# Tuning a Minibinder Against an SDR Oxidoreductase

The target is an SDR family NAD(P)-dependent oxidoreductase from Actinomycetes, possibly a single domain of it: MTDAGWPPSGTVLITGGTGALGSEVARWLAGRGVPHLVLTSRTGVAPDGLVEELATLGARVTVAACDVADRDALARVLADVPVDVPLTGIVHAAGLDAPQLLDDVTPQEFSSVLRAKVDGTVHLDELTEGLPLQLFVVF

The starting binder has 73 residues: SRFFDEDNMYFVAPGAGYDKNGELKEKEIEIPVANVSVDSLEEIKKEFGEYFKAQGVDVVYLSEISVRFKYDN

Computed backbone of the complex, before any changes:
């Protein structure tokens, strides 16, 4: 991508960014020159070495605990994005990272995934309305 | 909304398993997000149970759930 929209010139928020898929996306974006990555997960805990690796690739990294189904919490994460690196991208990767036995899936676990995938997508779309995003990907 | 219309959003549940010969069998279930709820889990288990039993698959995995957008006009 050679136009002004790529790579994203400011902050990319990666929900589920500390998980297996989200961290791979984070590495790829950092290697492409994205200046700031905000990684969320419910616990706000990144794998050992991930933040350092992304920094070595040139990205400033913020890790935040956020349940994406909580609209107010998500709004606060977005409001904390520094104005000098405005939000220019969304990657929604919160959810199940690995296959599990269908028979072992509980209603509580299913509801949690459903809320993260569906409600999270709607919240991100609503909360970023009117922003000049260069990237919006939903996994 | 700028990108998404809930009428065009679908919850996607991918199922997979191996038959007795070790061959991978796969199926997806799509549910409009307006119709998906926690109760959909039993419907998914039933539909995958019927499909994969017919394919010779005893053990079914639910893999990464996603949201898919479809536009038609």
């Amino acid at each position: 991508m050679t136009d002004a929209g790529w790579p994203p010139s400011g902050t990319v928020l990666i929900t589920g960014g500390t998980g297996a898929l989200g961290s791979e996306v984070a590495r790829w974006l950092a290697g492409r020159g994205v200046p700031h990555l905000v990684l969320t997960s419910r616990t706000g805990v990144a794998p050992d070495g991930l933040v350092e690796e992304l920094a070595t690739l040139g990205a400033r990294v913020t890790v935040a605990a956020c349940d994406v189904a909580d609209r107010d919490a998500l709004a606060r994460v977005l409001a904390d994005v520094p104005v000098d690196v405005p939000l220019t991208g969304i990657v929604h990767a919160a959810g199940l990272d690995a296959p599990q036995l269908l028979d072992d899936v509980t209603p509580q676990e299913f509801s949690s995934v459903l809320r993260a995938k569906v409600d999270g997508t709607v919240h991100l779309d609503e909360l970023t309305e009117g922003l000049p995003l260069q990237l919006f990907v939903v996994f | 909304s700028r990108f998404f219309d809930e009428d065009n959003m679908y919850f996607v549940a991918p199922g997979a398993g191996y038959d007795k010969n070790g061959e991978l069998k796969e199926k997806e279930i799509e549910i409009p997000v307006a119709n998906v709820s926690v109760d959909s889990l039993e419907e998914i288990k039933k539909e995958f149970g019927e499909y994969f039993k017919a394919q010779g698959v005893d053990v079914v995995y639910l893999s990464e759930i996603s949201v898919r957008f479809k536009y038609d006009n």

The site is largely hydrophobic. The binder's first helix rests on target Leu102 and Phe110, its third strand runs from target Gln100 to Val138, and its N-terminal loop reaches target Asp125. All structures here are predicted, and every verdict on binding comes from scoring them, with nothing measured.

Each mutant is built on the running best and compared with it. Replaced residues always belong to the binder.

## Mutant 1

Problem: In the third strand, Leu62 touches target Leu102 and shares a backbone hydrogen bond with target Gln100, while Ser66 grazes target Phe139. What do Leu62Ala and Ser66Asn do?

Solution: The mutant ranks far worse. Ala62 keeps the bond but loses Leu102, and Asn66 only brushes target Lys117. Alanine may be too short to bury that hydrophobic surface.

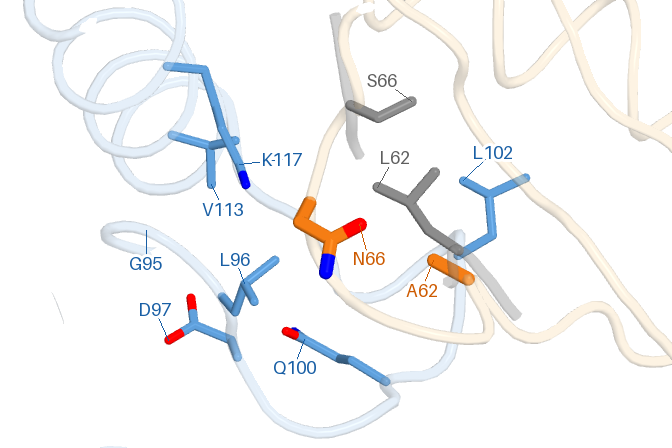
Leu62Ala and Ser66Asn near target Gln100, Leu102 and Lys117, with old side chains gray, new ones orange and target residues blue. Only one of the repeated predictions is pictured each time, with dashes for its possible hydrogen bonds; a bond that most other predictions lack is treated as absent in the text.

## Mutant 2

Problem: Loop residue Glu6 has no lasting contact, first-strand Phe11 meets target Phe110 and Leu114, and loop residue Val36 meets Leu114. How do Glu6Phe, Phe11Leu and Val36Leu fare?

Solution: The set is expected to enhance affinity and becomes the running best. Both leucines retain their partners, while Phe6 gains target Thr121, Val122 and Asp125. A ring covering this helix surface plausibly helps, though no replacement is tested alone.

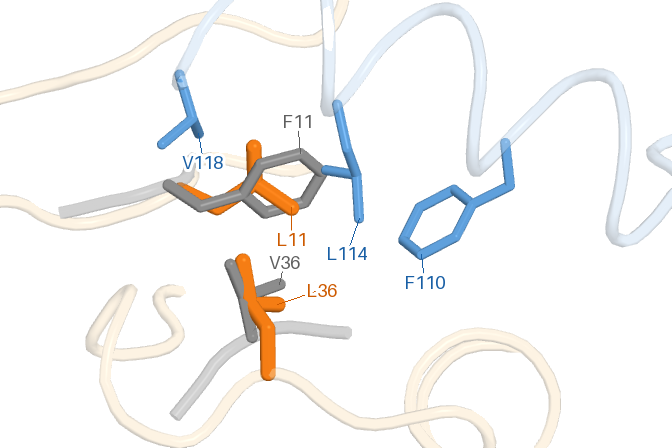
Phe11Leu and Val36Leu beside target Phe110, Leu114 and Val118.

## Mutant 3

Problem: Arg2 hydrogen-bonds to the backbone of target Leu131, Leu11 touches target Phe110 and Leu114, and third-strand Tyr61 lies against target Gln100 and Leu101. What follows from Arg2Ser, Leu11Trp and Tyr61Val?

Solution: The result is far inferior by the score. The binder cannot be placed reliably, so contacts offer no explanation.

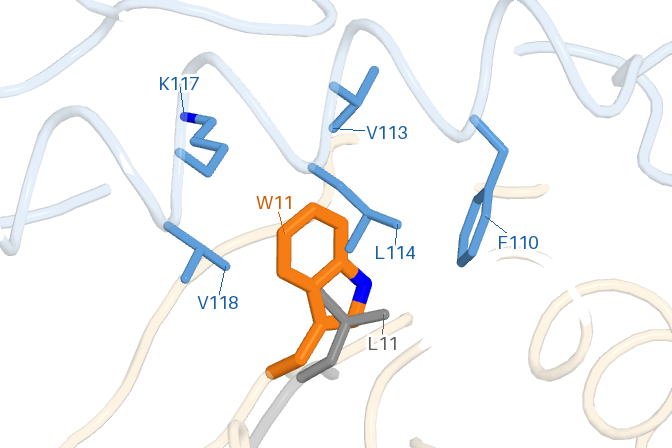
Leu11Trp with target Phe110, Leu114 and Val118.

## Mutant 4

Problem: Leu36 touches target Leu114, helix residue Phe48 target Leu102, and third-strand Glu64 target Leu96. Where do Leu36Phe, Phe48Trp and Glu64Val lead?

Solution: This mutant ranks worse. All three contacts survive and Val64 adds target Ala98, but binder Leu11 loses Phe110 and binder Leu62 loses Leu102. The larger rings may disturb neighboring packing.

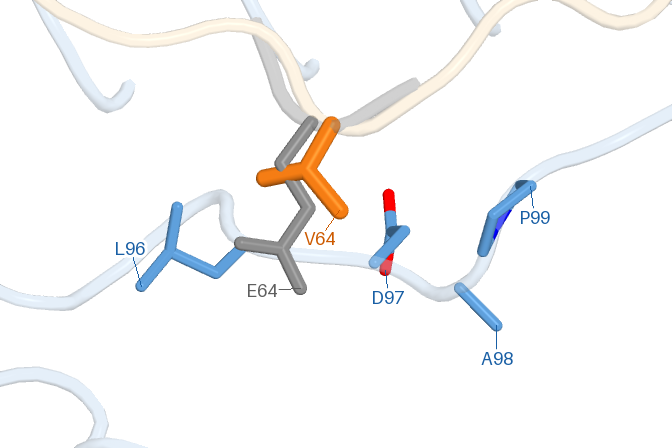
Glu64Val near target Leu96 and Ala98.

## Mutant 5

Problem: Arg2 bonds to target Leu131, Leu62 now touches target Leu102 and Val105, and Glu64 meets target Leu96. What about Arg2Asp, Leu62Phe and Glu64Tyr?

Solution: They are expected to reduce affinity sharply. Phe62 keeps its partners and Tyr64 adds target Ala98 and a hydrogen bond to target Asp97's backbone, but Asp2 loses its hold. The new contacts may not repay the loss of arginine's long hydrogen-bond donor.

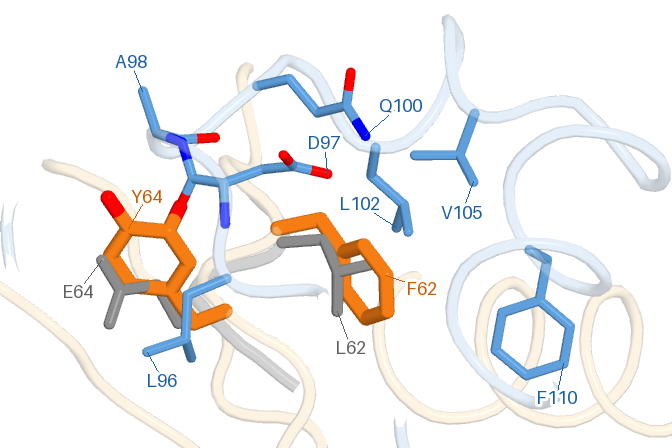
Leu62Phe and Glu64Tyr among target Leu96, Asp97, Leu102 and Val105.

## Mutant 6

Problem: Loop residue Phe3 covers target Leu133 and Phe136, and third-strand Val67 touches target Lys117 and Val138. How do Phe3Leu and Val67Ile compare?

Solution: The pair is inferior by the score. Ile67 preserves both contacts, whereas Leu3 keeps neither. That hydrophobic patch probably suits a broad aromatic ring.

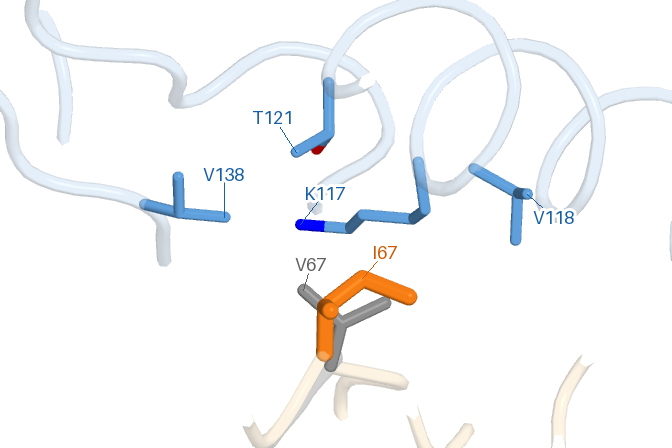
Val67Ile beside target Lys117 and Val138.

## Mutant 7

Problem: Ser1 hydrogen-bonds to target Asp125, Leu62 meets target Leu102 and Val105, and Ser63 skims target Pro99. What comes of Ser1Val, Leu62Tyr and Ser63Trp?

Solution: The mutant ranks far worse. Tyr62 retains its contacts and Trp63 settles on Pro99, but Val1, lacking a hydroxyl, releases Asp125. Binder Tyr61 also loses target Gln100, perhaps because bulky neighbors shift the strand.

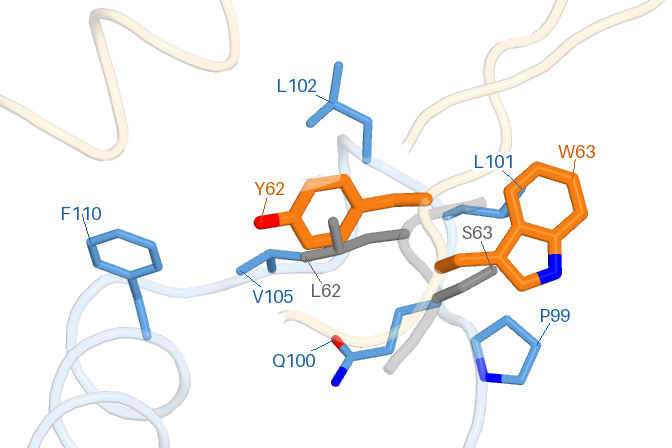
Leu62Tyr and Ser63Trp near target Pro99, Gln100 and Leu102.

## Mutant 8

Problem: Phe48 rests on target Leu102, Ser63 skims target Pro99, and Val67 meets target Lys117 and Val138. What is the effect of Phe48Gln, Ser63Ala and Val67Phe?

Solution: They are expected to reduce affinity. Gln48 and Ala63 keep the old partners, and Phe67 adds target Val118 and Phe139. Yet binder Met9 loses Val118 and Thr121, suggesting that the ring displaces it.

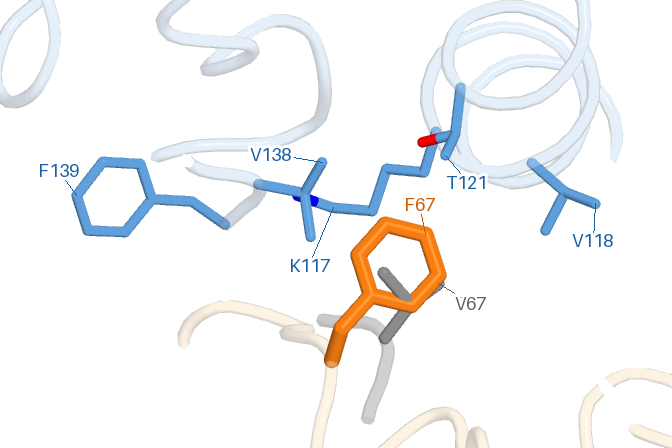
Val67Phe with target Lys117, Val118, Val138 and Phe139.

## Mutant 9

Problem: Ser1 bonds to target Asp125, helix residue Ile44 touches target Phe110, and Glu64 touches target Leu96. How do Ser1Gln, Ile44Met and Glu64Asp rank?

Solution: Far worse. Met44 stays on Phe110 and Asp64 gains a hydrogen bond to target Asp97's backbone, but Gln1 loses Asp125. That bond may need serine's short reach as well as its polarity.

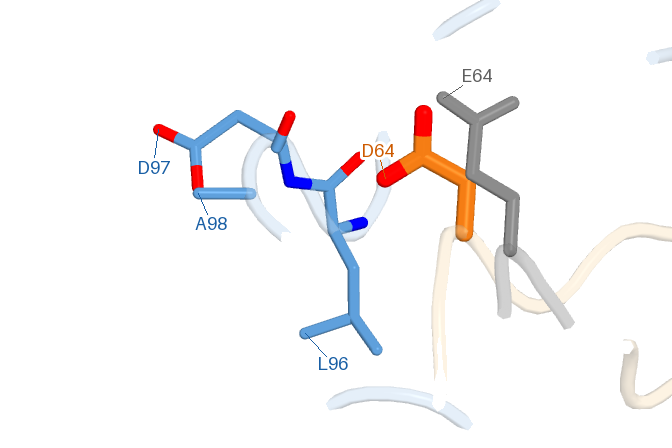
Glu64Asp beside target Leu96 and Asp97.

## Mutant 10

Problem: Arg2 bonds to target Leu131, Phe6 covers target Thr121, Val122 and Asp125, and Phe48 meets target Leu102. What happens with Arg2Asn, Phe6His and Phe48Met?

Solution: The mutant is inferior by the score. Met48 holds Leu102, but Asn2 merely grazes target Glu129, and His6 only brushes Val122. The smaller polar residues probably loosen the N-terminal loop's grip.

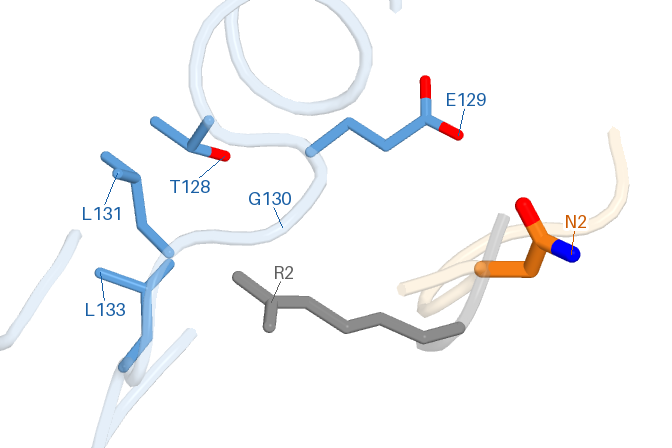
Arg2Asn near target Glu129 and Leu131.

## Mutant 11

Problem: Phe3 covers target Leu133 and Phe136, Phe6 the target helix around Val122, and third-strand Ile65 target Phe110 and Val113. What do Phe3Leu, Phe6Leu and Ile65Tyr bring?

Solution: A large reduction in affinity is expected. Tyr65 keeps both partners, while the leucines make only glancing contacts. Hydrophobicity without a ring seems insufficient at these loop positions.

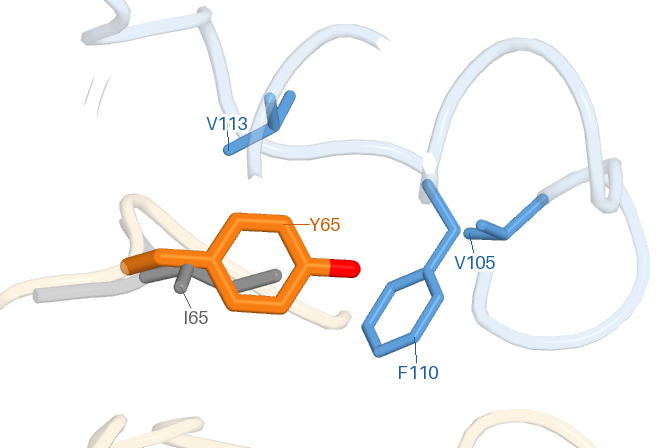
Ile65Tyr beside target Phe110 and Val113.

## Mutant 12

Problem: First-strand Pro14 has no lasting target contact, and Val67 touches target Lys117 and Val138. How do Pro14Arg and Val67Ile fare?

Solution: The pair is superior by the score and becomes the running best. Arg14 stays clear of the target and Ile67 keeps valine's partners. Binder Tyr61 and Ser63 gain target Pro99, but other packing is lost, so contacts leave the gain unexplained. Isoleucine may fit more snugly, or removing proline may favor the strand.

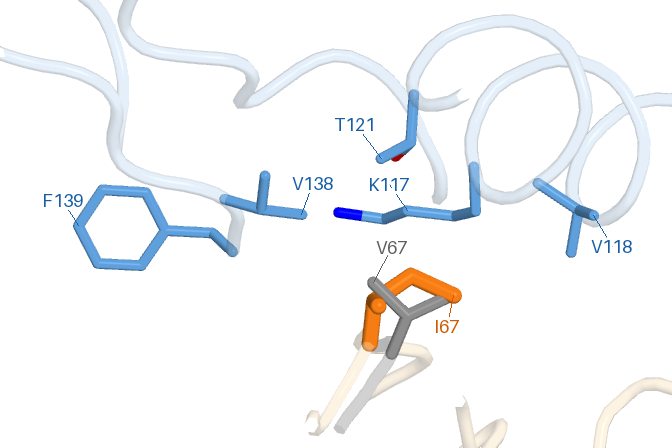
Val67Ile among target Lys117, Val118 and Val138.

## Mutant 13

Problem: Ser1 bonds to target Asp125, Phe3 covers target Leu133 and Phe136, and Ile67 meets target Lys117 and Val138. What follows from Ser1Arg, Phe3Ser and Ile67Glu?

Solution: The mutant ranks far worse. Arg1 and Ser3 both let go. Glu67 keeps Lys117 and hydrogen-bonds to target Thr121 but loses Val138, and its charge probably suits these nonpolar surroundings poorly.

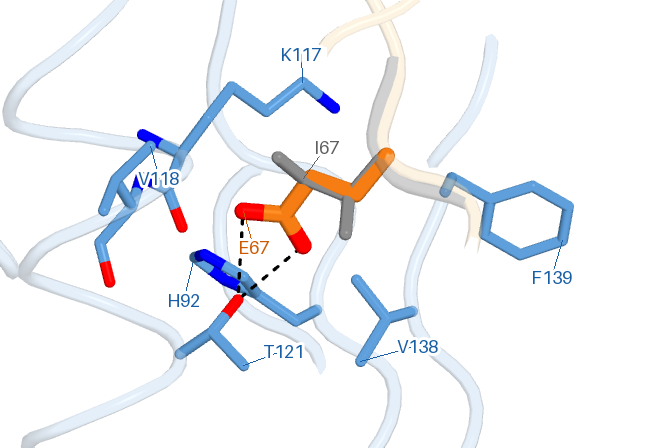
Ile67Glu near target Lys117, Thr121 and Val138.

## Mutant 14

Problem: Leu11 touches target Leu114, Ile67 target Lys117 and Val138, and third-strand Phe69 target Thr121. What about Leu11Phe, Ile67Phe and Phe69Pro?

Solution: They are far inferior by the score. Phe11 adds target Phe110, Phe67 trades Val138 for Val118, and Pro69 loses contact. Binder Met9 again loses its partners, consistent with crowding by Phe67, and proline may distort the strand.

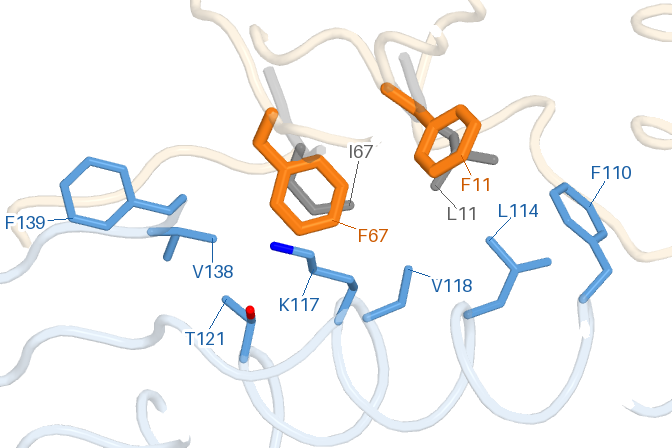
Ile67Phe and Leu11Phe with target Phe110, Leu114, Lys117 and Val118.

## Mutant 15

Problem: Phe6 covers target Thr121, Val122 and Asp125, and loop residue Val60 meets target Leu102 through packing and a backbone hydrogen bond. Where do Phe6Arg and Val60Phe lead?

Solution: They are expected to reduce affinity. Phe60 keeps both interactions, but Arg6 finds no stable partner. Binder Phe3 and Phe4 each shed a contact, suggesting that Phe6 steadies the loop.

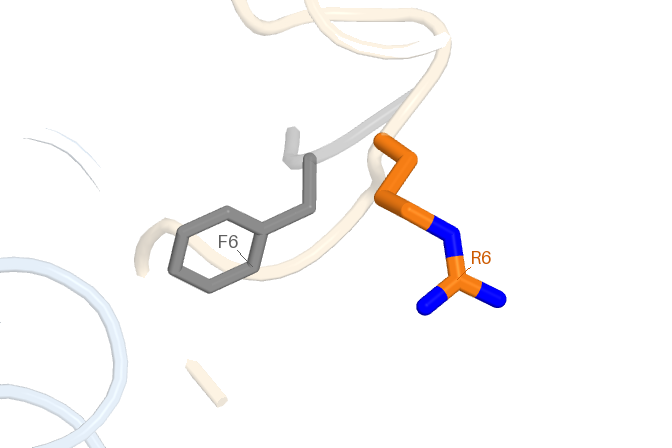
Phe6Arg, with the old binder laid onto the new pose and no target residue close enough to draw.

## Mutant 16

Problem: Loop residue Phe4 touches target Phe136 and Val138, helix residue Lys45 touches target Leu102 and hydrogen-bonds to target Val105's backbone, and Ile67 meets target Lys117 and Val138. How do Phe4Tyr, Lys45Ala and Ile67Leu compare?

Solution: The mutant ranks worse. Leu67 adds target Val118, but Tyr4 disengages and Ala45 retains only the packing. Tyrosine's hydroxyl may be unwelcome on that nonpolar patch, and alanine has no amine to offer Val105.

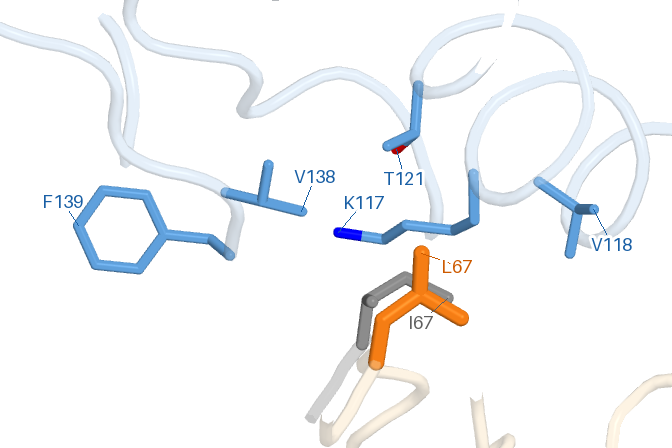
Ile67Leu beside target Lys117, Val118 and Val138.

## Mutant 17

Problem: Leu36 rests on target Leu114, and Glu64 now only grazes target Leu96. What do Leu36Ala and Glu64Gln do?

Solution: The two designs rank about level, and the running best stays. Both new residues touch only lightly, while binder Val38 and Ser40 gain contacts around target Pro107 and Phe110, possibly compensating.

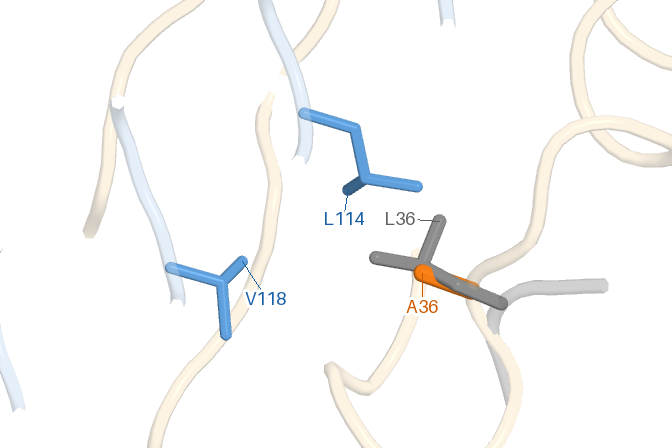
Leu36Ala near target Leu114 and Val118.

## Mutant 18

Problem: Phe6 covers target Thr121, Val122 and Asp125, Leu11 touches target Leu114, and first-strand Gly15 has no lasting contact. What comes of Phe6Arg, Leu11Phe and Gly15Ala?

Solution: The mutant is far inferior by the score. Arg6 moves to target Val118 and forms a salt bridge with target Asp119, Phe11 adds target Phe110, and Ala15 stays clear. Binder Phe3 and Phe4 again shed contacts, so the salt bridge seems a poor substitute for the ring.

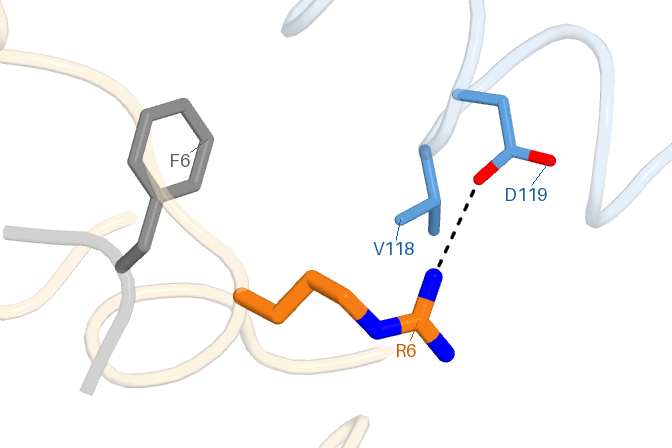
Phe6Arg near target Val118 and Asp119, with the old binder laid onto the new pose.

## What the target asks of a binder

The best design overall is mutant 12, carrying Glu6Phe, Phe11Leu, Pro14Arg, Val36Leu and Val67Ile. It ranks far better than the start, with a confidently predicted interface: SRFFDFDNMYLVARGAGYDKNGELKEKEIEIPVANLSVDSLEEIKKEFGEYFKAQGVDVVYLSEISIRFKYDN

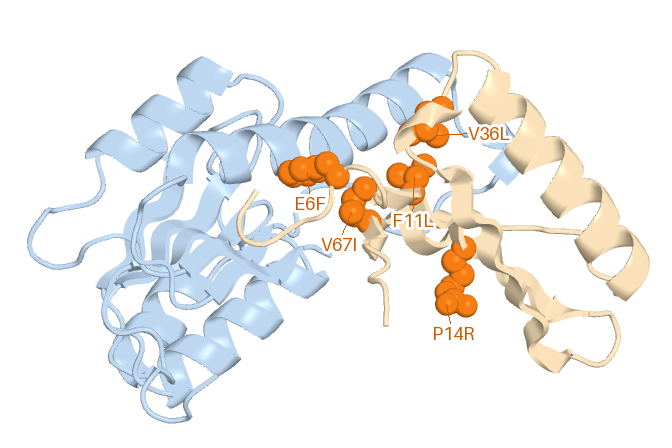
The final complex, target pale blue and binder pale orange, with side chains that differ from the start as orange spheres.

Because replacements came in groups, individual preferences remain inferences. In the binder's N-terminal loop, the predictions favor Ser1 and Arg2 for hydrogen bonds, and phenylalanines at 3, 4 and 6 to cover the target from Thr121 to Val138.

Elsewhere they favor medium aliphatic side chains: Leu11 on target Leu114, Leu62 on target Val105, and Ile67 on target Lys117 and Val138. The binder helix contributes Leu41, Ile44 and Phe48 against target Phe110 and Leu102, plus Lys45's hydrogen bond, while binder residues 60 and 62 supply backbone bonds. Position 36 appears to tolerate a small residue.

The predictions disfavor losing the loop's rings, putting alanine or an aromatic at 62, placing a ring or a negative charge at 67, and trading hydrophobic cover for a single polar contact.